Changing a minibinder against a DUF1795 domain protein

The starting design was a helical minibinder of 90 residues, set against a DUF1795 domain-containing protein from an unclassified Pseudanabaena. Every structure and outcome here came from computer prediction, with nothing measured at the bench.

Target sequence: MKADNLQTYSYKSGLFELNIPEGWTPTDNSKTGEAIVLWFDPTKNALITVDIFNAPEGFDNNKMIELLKNFLKNTFGTKPGFFMEDPITQSDGSVQIVWGYLETIDGATDRIQGNSFIETVGNKVSLLTTGVLDQQFDNLREPMTRVINSYKVNASVPLP

Starting binder sequence: MTKLDILRSGFEEFVEAYADGDPDEARAKLASIDELREFLDEEDREFFDEFTAIAEELDIDDIEDNEENLENLQAELWRYLFRKAIEQAQ

Predicted complex (target, then binder):
């Protein structure tokens, strides 16, 4: 699978970098004050998103977790079979939520498995999300793990 | 079901109908979300107008030539939902 071959994507300003599967084209939807880039798998089996914005005044760990839960509920909360696992705080202070829901494609039901990571880096908040179809999870788990592990935010670089 | 749920679902249904290559269904879905516009506040209406402007320029009969615009629509929806989540957390 082409997903085994990753290439480095560097955001234009240098704000963040990560390794992305070869052949996945970025969709840069950034606006003033917010960097947003999405990658859609050409084979329609997965996606990756990055969202970075300035941390509001008084933005603490509890608000960071609440933001992620709200985003997942807003985006997927009415999908059949939607679930979120409890947040997992990592040793570096980032928070992971595993989530999923049922997707119907051409009359067949498959499950989406999602992974979202939120962290505060300097004065910025970063949200990294990966989503994969369950049927492809065994093939995509290792490449998506490498994507996640390659992700770096340079907090000294201004948002657009 | 909230206004946010209804709006998100409407845009997602349009994107699905378009991706399935079903032009009559895609047009019907777009028309259905257009009926919601007058009930939106200014911020939601701005998003609605940006989204629908891109959607109306799509050649519904030729999805391969419009894949980039479809991806842009998905990205616009994602950005909107993220900003709403920020508001809810404050």
């Amino acid at each position: 699978m082409k997903a085994d071959n990753l290439q480095t994507y560097s955001y234009k300003s240098g704000l963040f970098e990560l390794n992305i599967p070869e052949g996945w084209t970025p969709t840069d939807n950034s606006k003033t004050g917010e960097a947003i880039v999405l990658w859609f798998d050409p084979t329609k089996n997965a996606l990756i998103t990055v969202d970075i914005f300035n941390a509001p005044e008084g933005f603490d760990n509890n608000k960071m977790i609440e933001l992620l839960k709200n985003f997942l509920k807003n985006t997927f909360g009415t999908k059949p079979g939607f679930f979120m696992e409890d947040p997992i705080t990592q040793s570096d202070g980032s928070v992971q939520i595993v989530w999923g829901y049922l997707e119907t494609i051409d009359g067949a039901t498959d499950r989406i498995q999602g992974n979202s990571f939120i962290e505060t880096v300097g004065n910025k908040v970063s949200l990294l999300t990966t989503g994969v179809l369950d049927q492809q999870f065994d093939n995509l788990r290792e490449p998506m793990t490498r994507v996640i592990n390659s992700y770096k935010v340079n907090a000294s670089v201004p948002l657009p | 079901m909230t206004k946010l749920d209804i709006l998100r679902s409407g845009f997602e249904e349009f994107v699905e109908a378009y991706a399935d290559g079903d032009p009559d269904e895609a047009r019907a879905k777009l028309a259905s979300i257009d009926e919601l516009r007058e009930f939106l506040d200014e911020e939601d209406r701005e998003f609605f107008d940006e989204f629908t402007a891109i959607a109306e320029e799509l050649d519904i009969d030729d999805i391969e030539d419009n894949e980039e615009n479809l991806e842009n629509l998905q990205a616009e929806l994602w950005r909107y939902l993220f900003r709403k989540a920020i508001e809810q957390a404050q």

The binder sat mainly on its fourth helix, which lay between the target's strands and a helical stretch. Binder W78, L81, F82 and I86 faced a largely hydrophobic surface that included target L38, F53, L67, F71 and F76. The binder's first helix reached target N74, T75 and T78. Around the edge, binder E12, E50, E67 and R83 formed salt bridges with target K79, K31, K44 and E34, respectively.

Each design changed binder residues in the incumbent, the best design up to that point, and was compared with it.

1. R79M made a far poorer predicted binder. In the fourth helix, the arginine had rested against target I36 and K31, despite sharing the lysine's positive charge. Methionine removed that repulsion and kept a long side chain, yet the model could no longer place the binder with confidence. The arginine's polar end may have mattered more than the cost of the nearby charge.

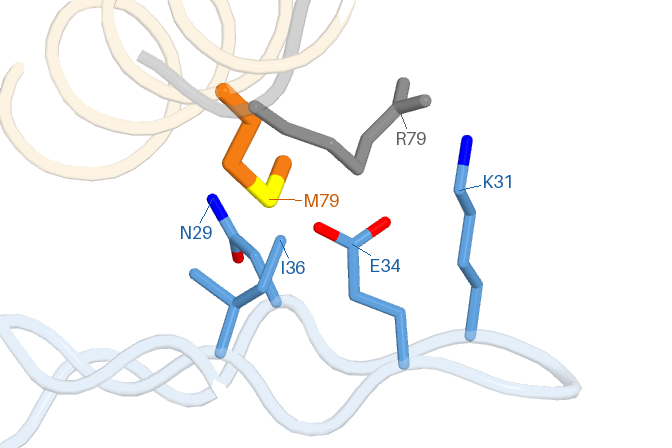
R79M near target N29, K31, E34 and I36, with the old side chain in gray, the new one in orange and target residues in blue. The close-ups each come from a single predicted structure, whose polar contacts are dashed; some don't hold up in repeat predictions, and the text doesn't count them.

2. R8M, E67I and E76Q together reduced predicted binding sharply. Binder R8, in the first helix, had hydrogen-bonded to target T78 and the backbone of target N74. In the fourth helix, binder E67 had paired with target K44, and binder E76 had touched target N29. Methionine and isoleucine could not supply those polar bonds, but no reliable complex emerged, and the loss could not be assigned to any one change.

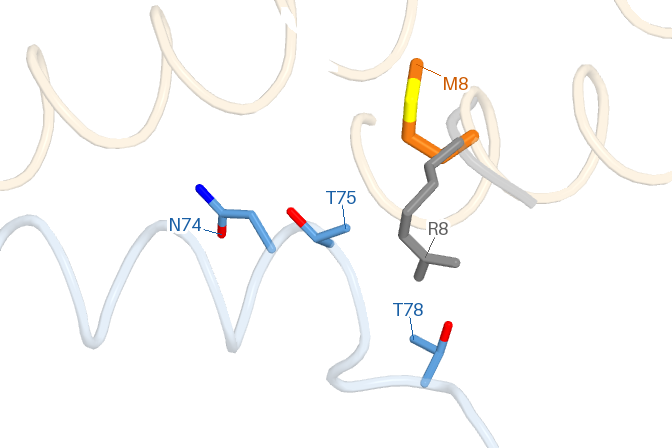
R8M, with target N74, T75 and T78.

3. E76F left predicted binding essentially unchanged. The glutamate had lain against target N29, whereas the phenylalanine only grazed N29 and K31 on that loop. Neither the charge nor the close contact seemed necessary here, and the starting design remained the incumbent.

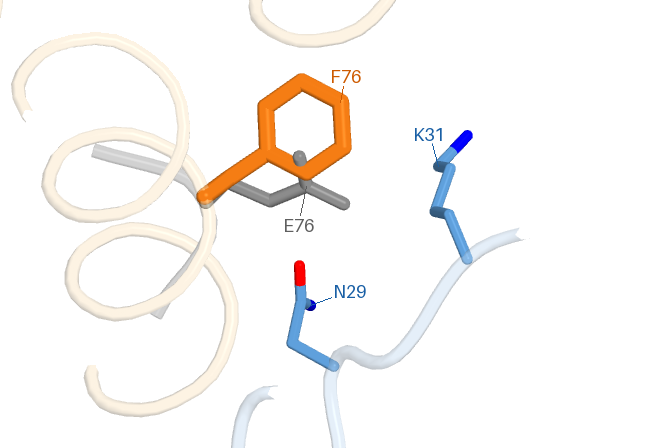
E76F, with target N29 and K31.

4. With R79K, predicted affinity decreased steeply. Lysine preserved the positive charge beside target K31 and I36, but as with methionine, no trustworthy arrangement of the complex was found. Neither charge nor a long flexible chain was enough. That suggested a need for arginine's flat guanidinium group, which reaches farther and can donate several hydrogen bonds.

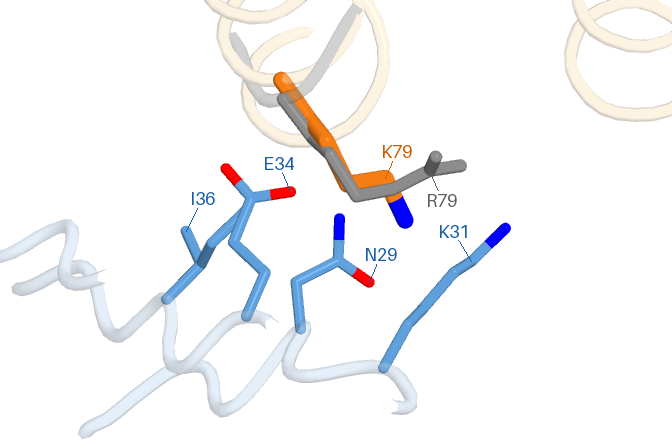
R79K, with target N29, K31, E34 and I36.

5. F82Q was about as likely to bind as the incumbent, by the model. In the heart of the interface, the phenylalanine had contacted target D51, F53, L67, F71 and L127. Glutamine retained only D51 and F71, but added a hydrogen bond to the aspartate. That bond may have offset the lost packing, in a pocket that was partly polar. The change was not kept.

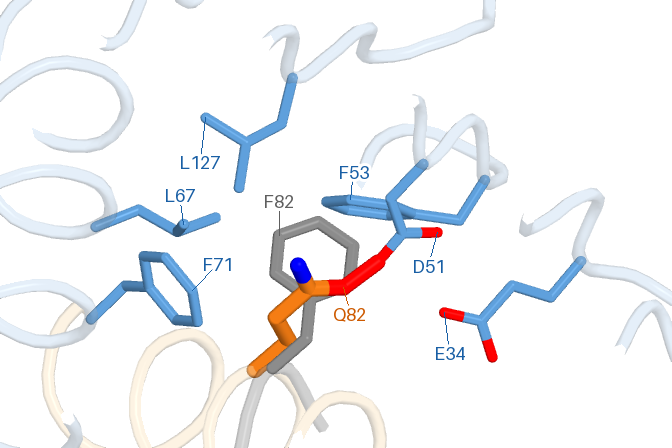
F82Q, with target D51, F53, L67, F71 and L127.

6. L81S brought neither a predicted gain nor a loss. The leucine, in the fourth helix, had leaned on target F71 and T75. The much smaller serine still touched both and also met target N74, with a hydrogen bond through the binder's backbone. Elsewhere, binder R8 lost its bond to target T78. A large hydrophobic side chain appeared dispensable at this position, though the incumbent stood.

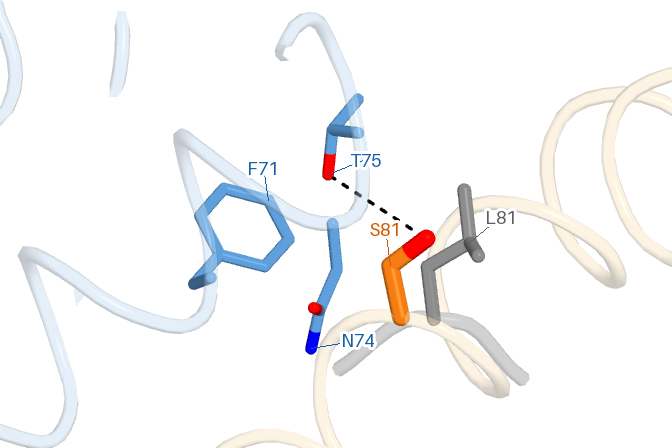
L81S, with target F71, N74 and T75.

7. After E71K, predicted affinity stayed about level. Like the glutamate, the lysine lay against target F40, and it also reached target T27, while the salt bridge from binder E67 to target K44 disappeared. Both side chains have a hydrocarbon stem that can rest on an aromatic ring, which may explain why reversing the charge mattered so little. The glutamate stayed.

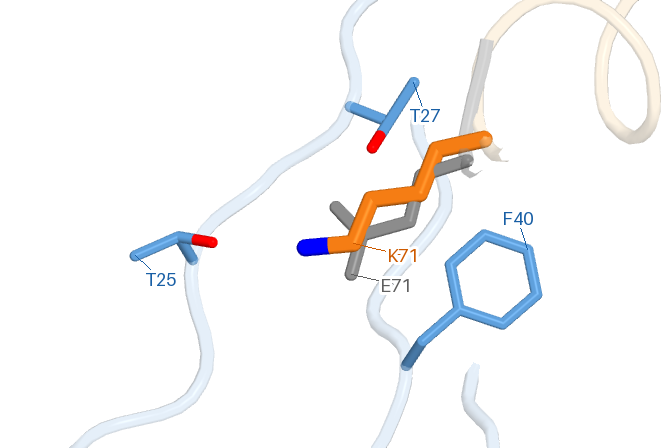
E71K, with target T25, T27 and F40.

8. F82L improved predicted binding and became the incumbent. Leucine kept the contacts with target D51, F53 and F71 and gave up those with L67 and L127, so extra contact did not explain the gain. Perhaps the ring had been a little bulky for the pocket. Glutamine had also trimmed that bulk without any gain, but it had lost target F53, which the hydrophobic leucine retained.

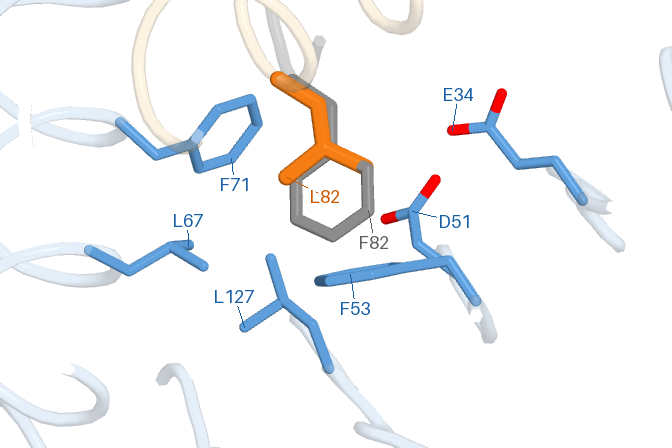
F82L, with target D51, F53, L67, F71 and L127.

9. L4F, L81N and A89V, made together, gave a better predicted binder, and all three were carried forward. Phenylalanine in the first helix touched target N74, as leucine had. Asparagine kept the contacts that L81 had in the incumbent, with target F71, N74 and T75, including a backbone hydrogen bond to N74. Valine, at the end of the fourth helix, put a larger side chain against the same target E66 and L67. Elsewhere, binder W78 regained contact with target L38, and binder E12 gained a hydrogen bond to target T78. Binder D5 and R8 let go of that threonine, and R8 also left target T75. The helices may have settled into a better fit, but no single change could be credited.

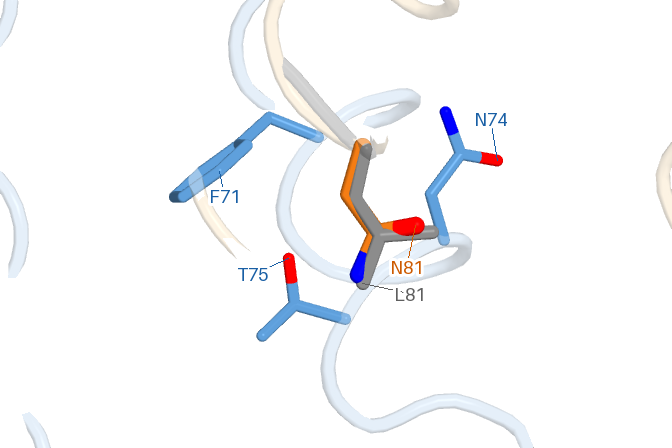
L81N, with target F71, N74 and T75.

10. N72E made no appreciable difference to predicted binding and was not kept. The asparagine, in the fourth helix, had only brushed target T27, and the glutamate found no lasting partner. The position probably lay too far toward the edge for a new charge to matter.

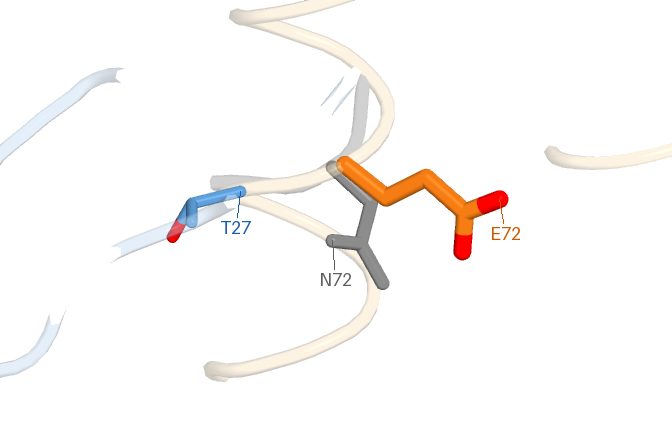
N72E, with target T27.

11. R8E was a predicted loss. In the incumbent, this first-helix arginine rested on target N74, while the glutamate made only glancing contact with target N74, T75 and T78. Binder E12 traded its hydrogen bond to target T78 for a salt bridge with target K79, and binder A85 picked up target L67, but these did not compensate. Either the shorter reach or the reversed charge could have been responsible.

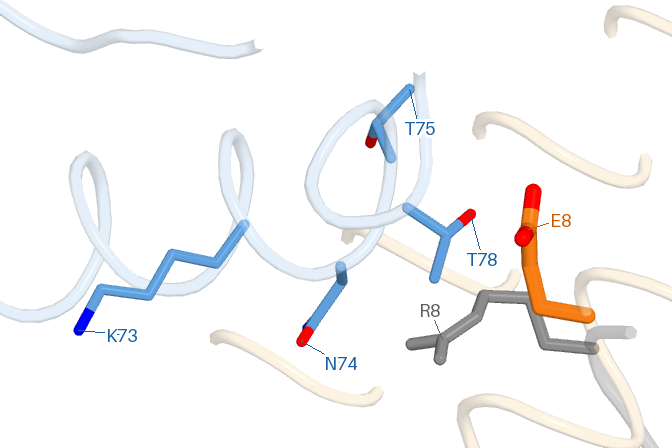
R8E, with target K73, N74, T75 and T78.

12. R8A was also less likely to bind than the incumbent, by the model. Alanine lost the contact with target N74 and made no other stable one, although binder E12 again paired with target K79. Since a neutral residue fared poorly too, the earlier loss was probably about more than negative charge. The arginine's long reach to the target helix seemed useful, and it was retained.

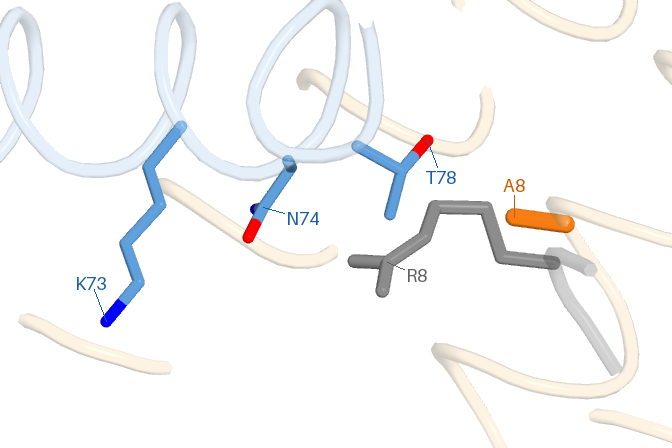
R8A, with target K73, N74 and T78.

13. Predicted affinity decreased with K84I. Lysine and isoleucine alike scarcely met target N74 from this spot in the fourth helix, so direct contact explained little. Next door, however, binder R83 lost its salt bridge to target E34. The branched, hydrophobic isoleucine may have disturbed the helix enough to displace its neighbor. The lysine stayed.

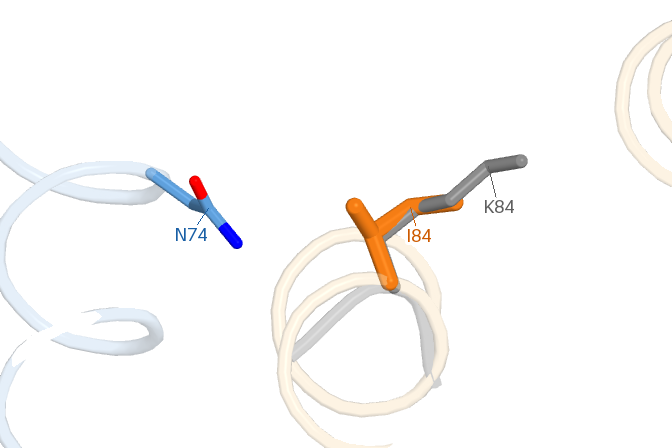
K84I, with target N74.

14. E76F, now made on the incumbent carrying F4, N81, L82 and V89, increased predicted affinity and was kept. Glutamate and phenylalanine both just skimmed target N29, and binder E12 lost its hydrogen bond to target T78, so the contacts did not account for the gain. The same change had been neutral in the starting design, which suggested that its value depended on the rest of the binder.

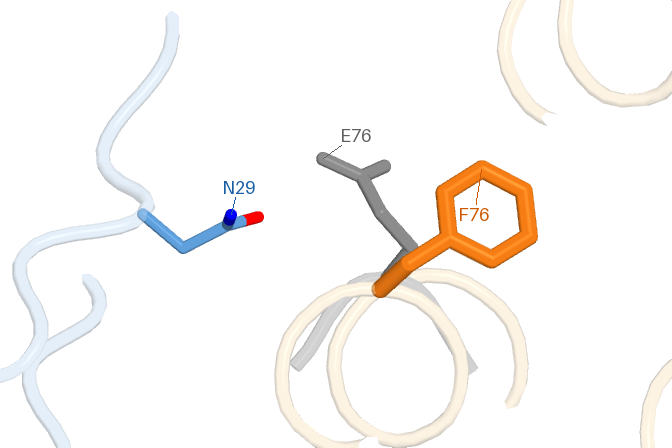
E76F, with target N29.

15. With R83H, predicted binding was about the same. The arginine, in the fourth helix, had formed a salt bridge with target E34. Histidine lay against that glutamate and hydrogen-bonded to it instead. A hydrogen-bond donor thus seemed sufficient for this acidic loop residue, but the incumbent kept its arginine.

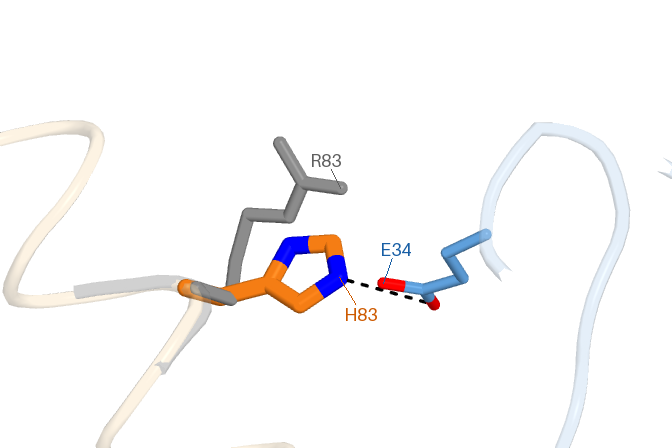
R83H, with target E34.

16. S9A left predicted affinity virtually where it was and was not adopted. Neither serine nor alanine made sustained contact with the target from this place in the first helix. Alanine generally favors helices, but any such benefit did not show in the outcome.

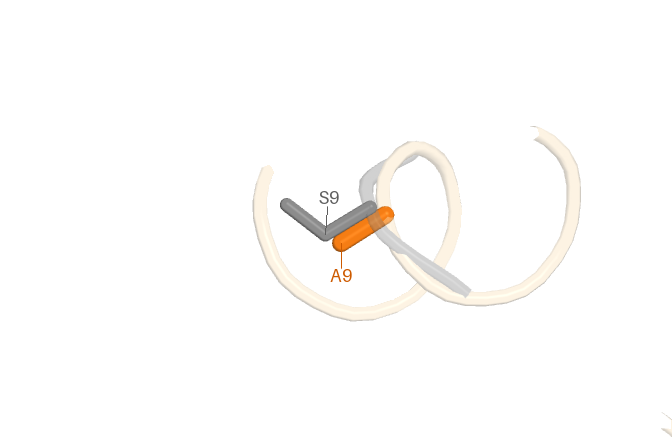
S9A, with no target residue close enough to be drawn.

The best design overall was design 14, carrying L4F, E76F, L81N, F82L and A89V. It was a far better predicted binder than the starting design, and its interface was modelled with confidence.

Final binder sequence: MTKFDILRSGFEEFVEAYADGDPDEARAKLASIDELREFLDEEDREFFDEFTAIAEELDIDDIEDNEENLENLQAFLWRYNLRKAIEQVQ

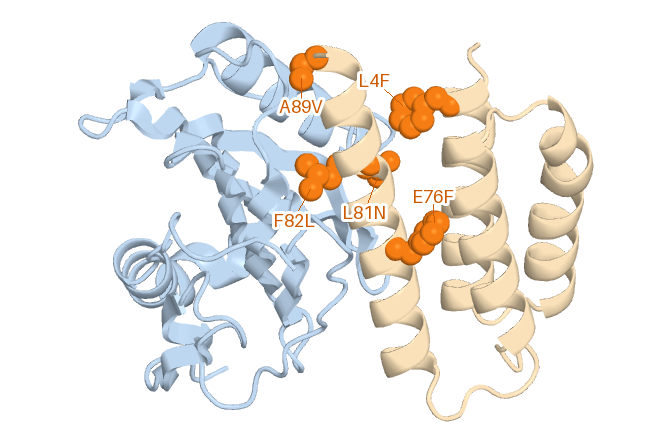
The whole final complex, with the target in pale blue, the binder in pale orange and the side chains that differ from the start as orange spheres.

What the predictions favored for this target was a helix with a hydrophobic center and polar flanks. Binder W78 lay among target L38, T49, F71, T75, F76 and T129, and in the final complex it hydrogen-bonded to target D51. Binder I86 covered target F53 and L67, and binder A75 and A85 fitted small side chains against the surface, though none of these four was varied. At binder position 82, the model preferred a medium hydrophobic side chain, leucine, to phenylalanine or glutamine.

On the flanks, the strongest predicted preference was for arginine at binder position 79, which in the final complex hydrogen-bonded to target N29 while lying against K31 and I36. Target N74 gathered binder F4, N81 and Q88, and position 81 accepted small polar residues. Target E34 was served by either arginine or histidine at binder position 83, and binder E50 and E67 paired with target K31 and K44. Binder F4, N81 and V89 were favored as a set, and binder F76 only after the other changes were in place.

The predictions argued against replacing binder R79, even with lysine, against glutamate or alanine at position 8, and against isoleucine at position 84. They also cautioned against judging by contacts alone, since a like charge near the target had been worth keeping and a side chain that touched less had improved predicted binding.